# Helices and strands: fitting a minibinder to an SseB domain protein

The starting design is a 77-residue minibinder that lays two helices against its target and pairs two strands with the target's own. That target is an SseB protein N-terminal domain-containing protein from Gimesia panareensis. Every structure and outcome here is computed, and none is measured.

Target sequence: MTLNEVLAKYKDSPVGVSIVPMTRALENIEVYIPVLEAPSPETRKVTLKISKDKRGLSWAYFYTDRKEFSSAFPEGSKYVATPFKDAFNIIKSDSTFGGIFINRSPEMMYLIPKEVFDQVSETLDDKK

Starting binder: MEINLTENHIKILESYVKRAEKYIKKQKDKDAKEKLLEIALENLEIMIDVMSNDGKDVYEVYAIPKKGGGVRLIPAN

The binder's first helix lies along target loops around Asp12 and Pro106, and its second covers target Trp59, Tyr61 and Phe101. A short loop leads to the first strand, which pairs with target Arg44 through Ile50, while the second strand meets target Ala81. Each variant changes the binder and is compared with the current lead, initially this design.

## The helices and the first strand

What happens with leucine in place of Ile12, arginine in place of Glu42 and proline in place of Asp49?

Prediction: This is a far poorer predicted binder, with no reliable placement on the target. Originally, Ile12 rests against target Arg104, Pro106 and Met109, Glu42 pairs with target Arg55, and Asp49 hydrogen-bonds to target Lys54. Charge reversal or a helix-disrupting proline could be responsible.

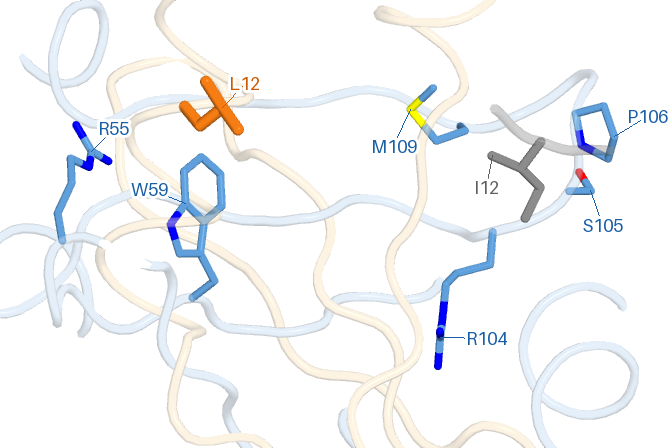
Leucine in place of Ile12, overlaid on the earlier pose near target Arg104, Pro106 and Met109, with the old side chain gray, the new orange and target residues blue. In every panel, a dashed line is a polar contact in that particular model; the text goes by what most predictions agree on, which may be fewer bonds.

How about lysine in place of Arg19 and threonine in place of Val58?

Prediction: Predicted binding is essentially unchanged, so the starting design stays. Lysine keeps target Lys11 and adds Asp12, while threonine keeps target Thr47 and adds Leu36. Contacts lost elsewhere may offset these gains.

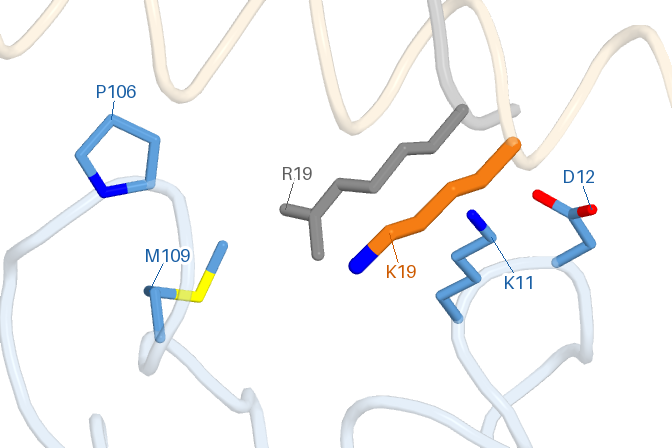
Lysine in place of Arg19, beside target Lys11 and Asp12.

What comes of arginine in place of Ile46 and glutamate in place of Ala63?

Prediction: The pair is expected to hurt. Arg46 still touches target Trp59 and gains a salt bridge to Glu115, but sits near the target's positive Arg55. Glu63 loses alanine's packing against target Pro39 and Val46 and its backbone bond to Arg44.

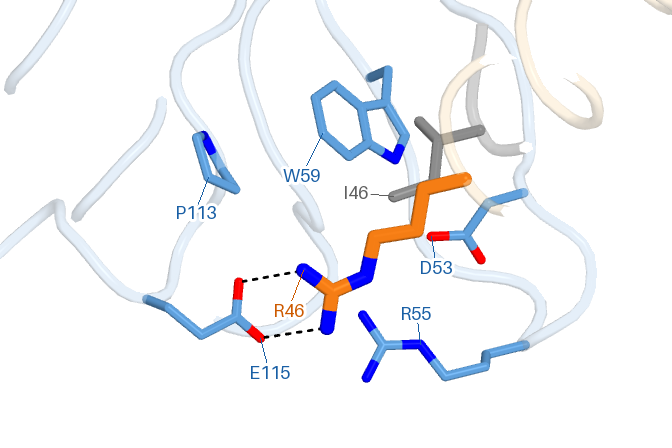
Arginine in place of Ile46, among target Arg55, Trp59 and Glu115.

## The connecting loop and the interface edges

What do glutamine in place of Ser15 and threonine in place of Asp54 do?

Prediction: Predicted affinity is lower. Position 15 stays against target Pro106, but threonine gives up aspartate's bonds to target Tyr61 and Arg104. Leaving that arginine without a polar partner in the loop may be the cost.

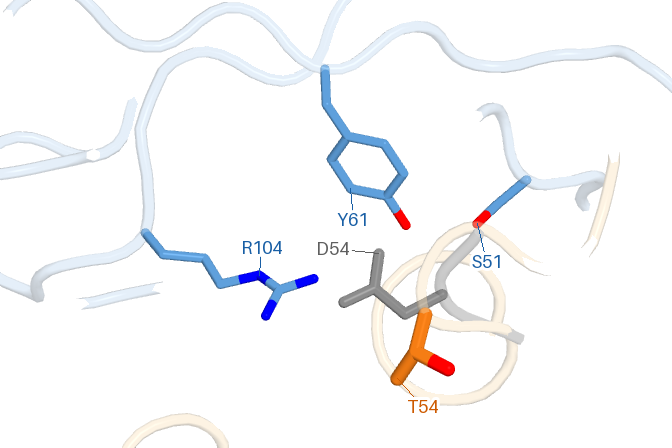
Threonine in place of Asp54, near target Ser51, Tyr61 and Arg104.

How does a variant with isoleucine in place of Asn8 and methionine in place of Tyr62 fare?

Prediction: The predicted effect is neutral, and neither change is kept. Position 8 only grazes target Arg104 either way. Methionine retains tyrosine's contact with target Lys45 and adds Arg44, while some helix packing disappears.

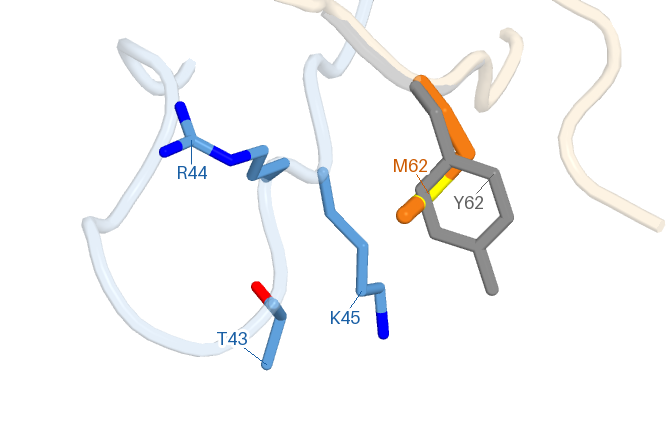
Methionine in place of Tyr62, alongside target Arg44 and Lys45.

What about arginine in place of Ile39 and lysine in place of Gly69?

Prediction: Predicted affinity stays about level, and the current lead stands. Before and after, position 39 hardly reaches target Val15 and position 69 only brushes target Glu30, so neither new charge finds a firm partner.

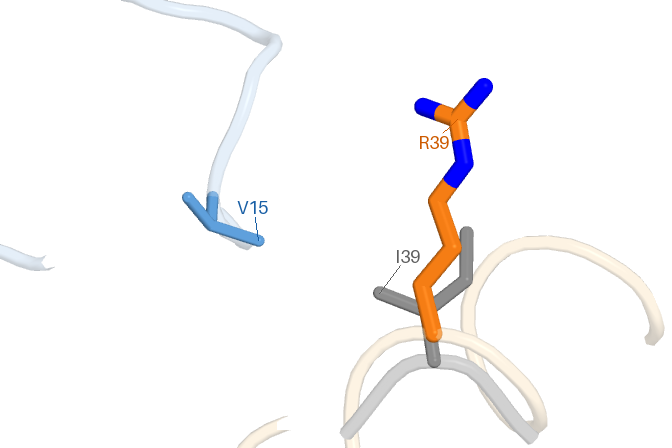
Arginine in place of Ile39, near target Val15.

## Around target Arg104 and Ala87

What follows from lysine in place of Glu2, aspartate in place of His9 and leucine in place of Met51?

Prediction: Predicted binding is stronger, and all three changes enter the current lead. Aspartate forms a salt bridge with target Arg104, which histidine scarcely reaches. Leucine keeps methionine's contact with target Phe101 and adds packing and a backbone hydrogen bond to that same arginine. Position 2 has no lasting contact either way, so engaging target Arg104 seems the likeliest explanation, though no change is isolated.

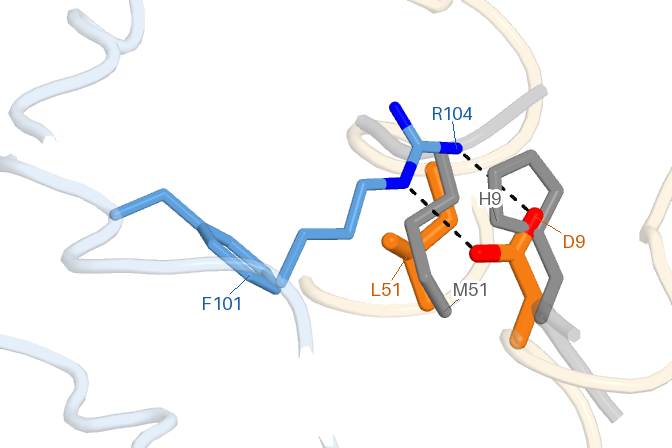
Leucine in place of Met51 and aspartate in place of His9, with target Phe101 and Arg104.

How does this design respond to isoleucine in place of Val58 and glutamine in place of Leu73?

Prediction: Predicted affinity is much lower. Position 58 keeps its neighbours, but glutamine abandons leucine's seat on target Thr82, Ala87 and Ile90, and the binder shifts. A polar amide probably suits this largely nonpolar patch poorly.

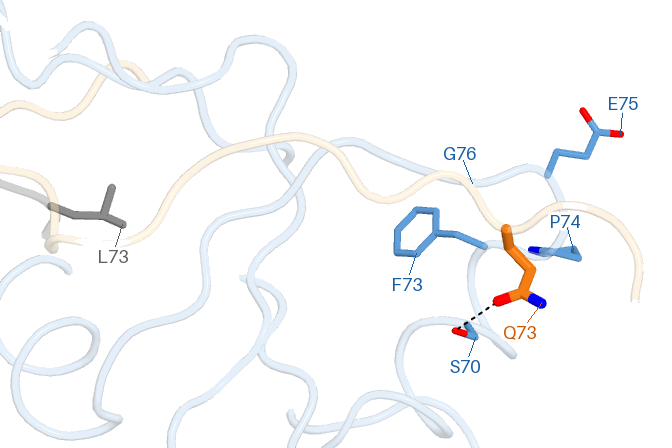
Glutamine in place of Leu73, near target Glu75 and Gly76, with the old binder overlaid on the new pose.

What is the effect of asparagine in place of Glu42 and lysine in place of Leu51?

Prediction: The predicted effect is strongly negative. Asparagine drops the salt bridge to target Arg55. Lysine loses leucine's contact with target Phe101 and brings positive charge close to target Arg104, plausibly trading hydrophobic packing for repulsion.

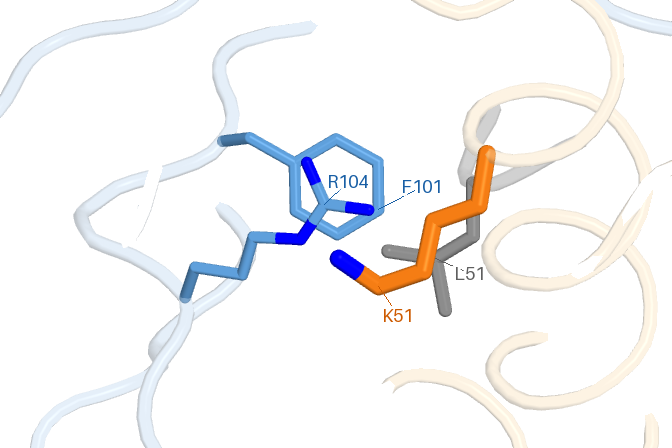
Lysine in place of Leu51, beside target Phe101 and Arg104.

## The first helix and the turn into the strand

What happens with arginine in place of Lys22 and glutamate in place of Tyr23?

Prediction: Predicted binding is weaker. Arginine adds a salt bridge to the existing contact with target Asp12. However, tyrosine's broad ring covers target Asp12, Ser13 and Pro14, whereas glutamate touches only the proline, a loss that may outweigh the new charge pair.

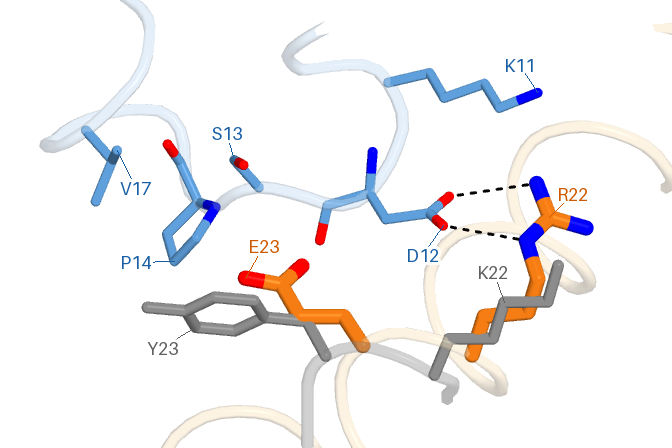
Glutamate in place of Tyr23 and arginine in place of Lys22, facing target Asp12, Ser13 and Pro14.

How about glutamate in place of Asn8, isoleucine in place of Gly55 and glycine in place of Asp57?

Prediction: These changes are expected to hurt badly. Position 8 loses its hydrogen bond to the backbone of target Arg104. Ile55 touches target Lys49 but forfeits glycine's backbone bonds to target Ser51 and Tyr61, perhaps because the turn needs glycine's flexibility. Gly57 preserves strand pairing but lacks a side chain to lay against target Ile50 and Lys52.

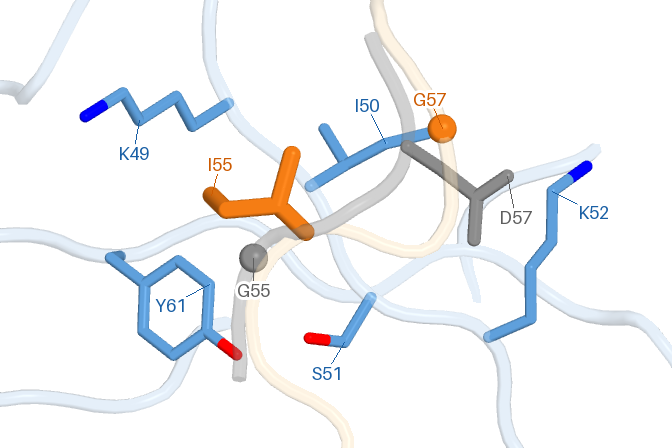
Isoleucine in place of Gly55 and glycine in place of Asp57, along target Lys49 through Lys52 and Tyr61.

## Along the paired strands

What do methionine in place of Asn43 and leucine in place of Tyr59 bring?

Prediction: The variant is a poorer predicted binder. Methionine loses asparagine's contact with target Leu111. Leucine still rests on target Leu48, Ile50 and Phe97, but has no hydroxyl to reproduce tyrosine's hydrogen bond to target Asp94. Either loss could matter.

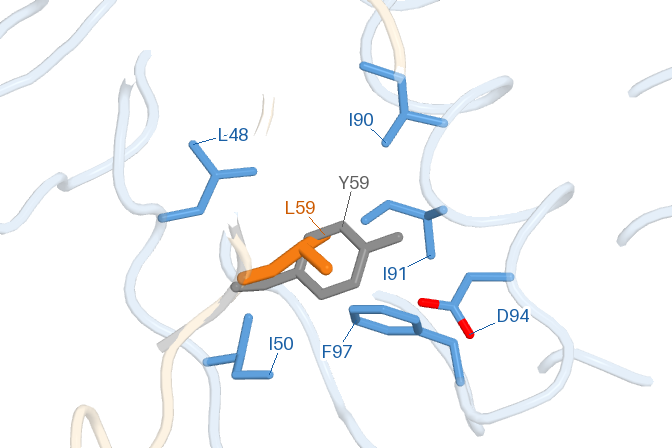
Leucine in place of Tyr59, among target Leu48, Ile50, Asp94 and Phe97.

And histidine in place of Tyr59, methionine in place of Val71 and valine in place of Leu73?

Prediction: Predicted binding is far weaker. Histidine bonds to target Asp94 and Thr96 but stops packing against Leu48. Met71 loses the backbone bonds to target Ala81 and Thr82, and Val73 leaves leucine's patch for target Ala38. The second strand appears to lose its footing despite remaining hydrophobic.

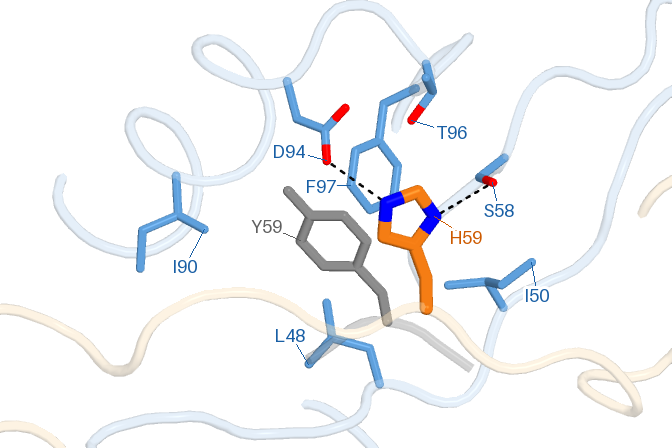
Histidine in place of Tyr59, with target Leu48, Asp94, Thr96 and Phe97.

What comes of asparagine in place of Asp54 and threonine in place of Val58?

Prediction: Predicted affinity is higher, and both changes join the current lead. Asparagine keeps the backbone bond to target Ser51 and replaces the salt bridge to target Arg104 with a hydrogen bond. Threonine retains target Thr47 but loses Leu36. These contacts do not explain the gain, though they suggest position 54 needs no charge.

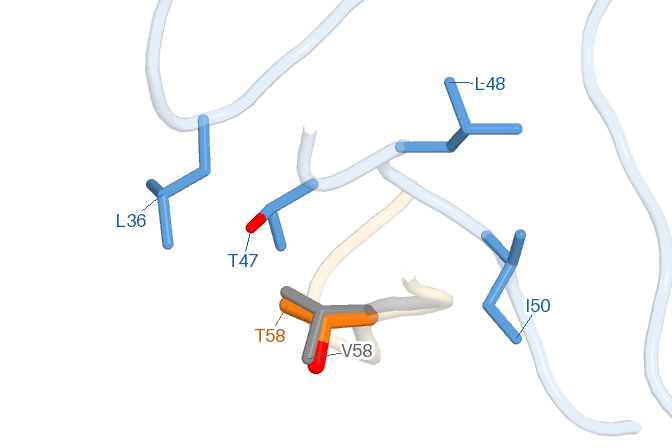
Threonine in place of Val58, near target Leu36 and Thr47.

## The second helix and the second strand

How does a variant with asparagine in place of Leu36 and phenylalanine in place of both Val50 and Leu51 fare?

Prediction: It is a much poorer predicted binder. Binder position 36 stays clear of the target, and Phe51 keeps leucine's contacts. Phe50 loses valine's packing against target Ser51 and Tyr61. The rings may be too bulky, or Asn36 may unsettle the binder's own fold.

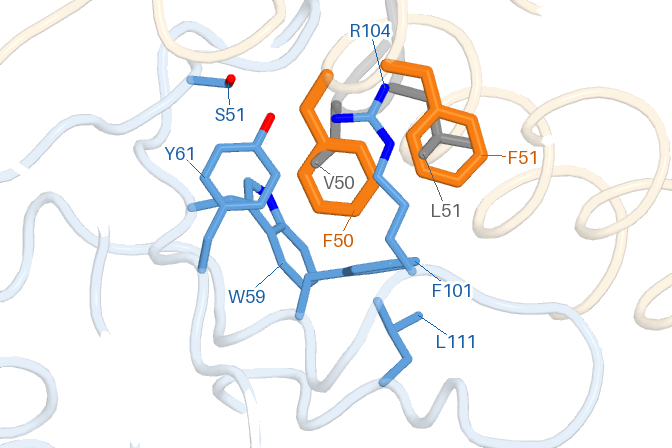
Phenylalanine in place of Val50 and Leu51, by target Trp59, Tyr61, Phe101 and Arg104.

What about arginine in place of Asn43 and serine in place of Gly70?

Prediction: The pair is expected to help and is carried into the current lead. The longer arginine keeps target Leu111 and also reaches Pro113. Serine rests on target Ala81, which glycine only skims, and hydrogen-bonds to target Glu30, although binder Lys66 loses its salt bridge there. Either change may contribute.

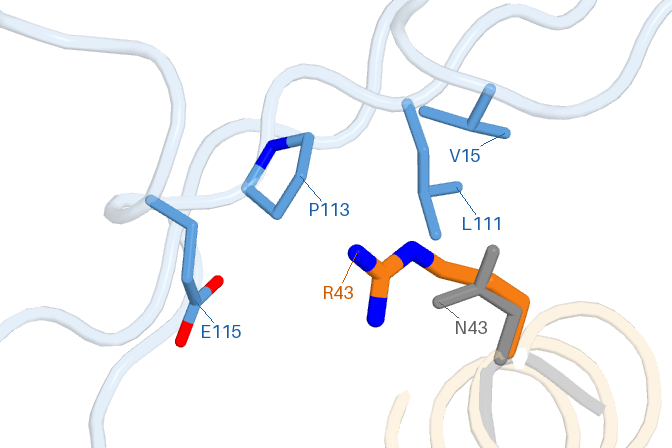
Arginine in place of Asn43, beside target Leu111 and Pro113.

What results from isoleucine in place of Lys11 and phenylalanine in place of Leu73?

Prediction: Predicted affinity is far lower. Isoleucine settles against target Pro106, which lysine hardly meets. Phenylalanine keeps target Thr82 and Ala87 and adds Ile33, Val80 and Ile90. Meanwhile, binder Tyr59 and Glu60 lose packing against target Leu48 and Lys45, so the larger ring may disturb the first strand, though the cause is uncertain.

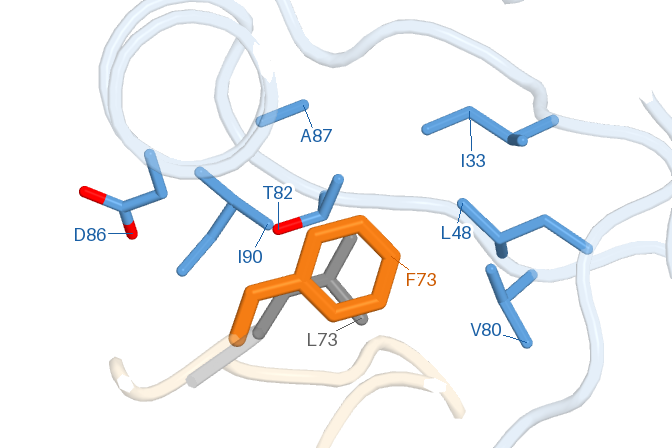
Phenylalanine in place of Leu73, among target Ile33, Val80, Thr82, Ala87 and Ile90.

## The whole interface

The best design overall carries Lys2, Asp9, Arg43, Leu51, Asn54, Thr58 and Ser70. It is a far better predicted binder than the start, with a confidently modelled interface.

Final binder: MKINLTENDIKILESYVKRAEKYIKKQKDKDAKEKLLEIALERLEIMIDVLSNNGKDTYEVYAIPKKGGSVRLIPAN

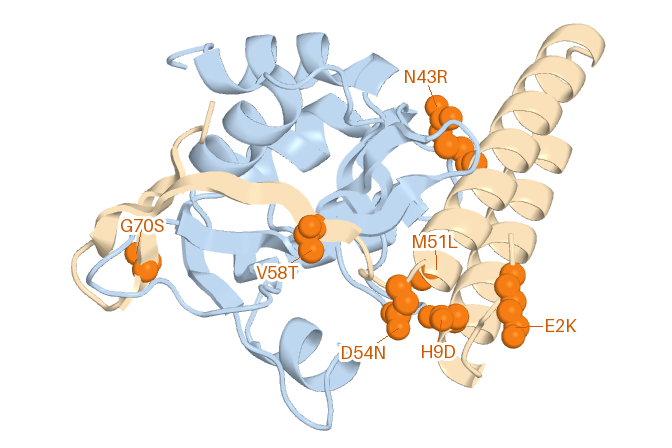
The final complex, with the target pale blue, the binder pale orange and side chains that differ from the start as orange spheres.

Because changes come in groups, preferences at single positions are inferences. The predictions favor surrounding target Arg104 with acidic or neutral polar partners, such as binder Asp9 and Asn54. They favor aliphatic side chains at binder positions 46, 50 and 51 over the target's aromatic patch, a broad ring at 23, and arginine at 43 together with serine at 70.

Along the binder's strands, they favor intact backbone pairing, with glycine at 55 leading in, tyrosine at 59 combining packing with a hydrogen bond, small alanine at 63, valine at 71 and leucine at 73. They argue against positive charge beside target Arg104, proline in the second helix and extra bulk at binder positions 50 and 51. Binder Leu73 is best left alone, since variants making it polar, smaller or larger all have much weaker predicted binding.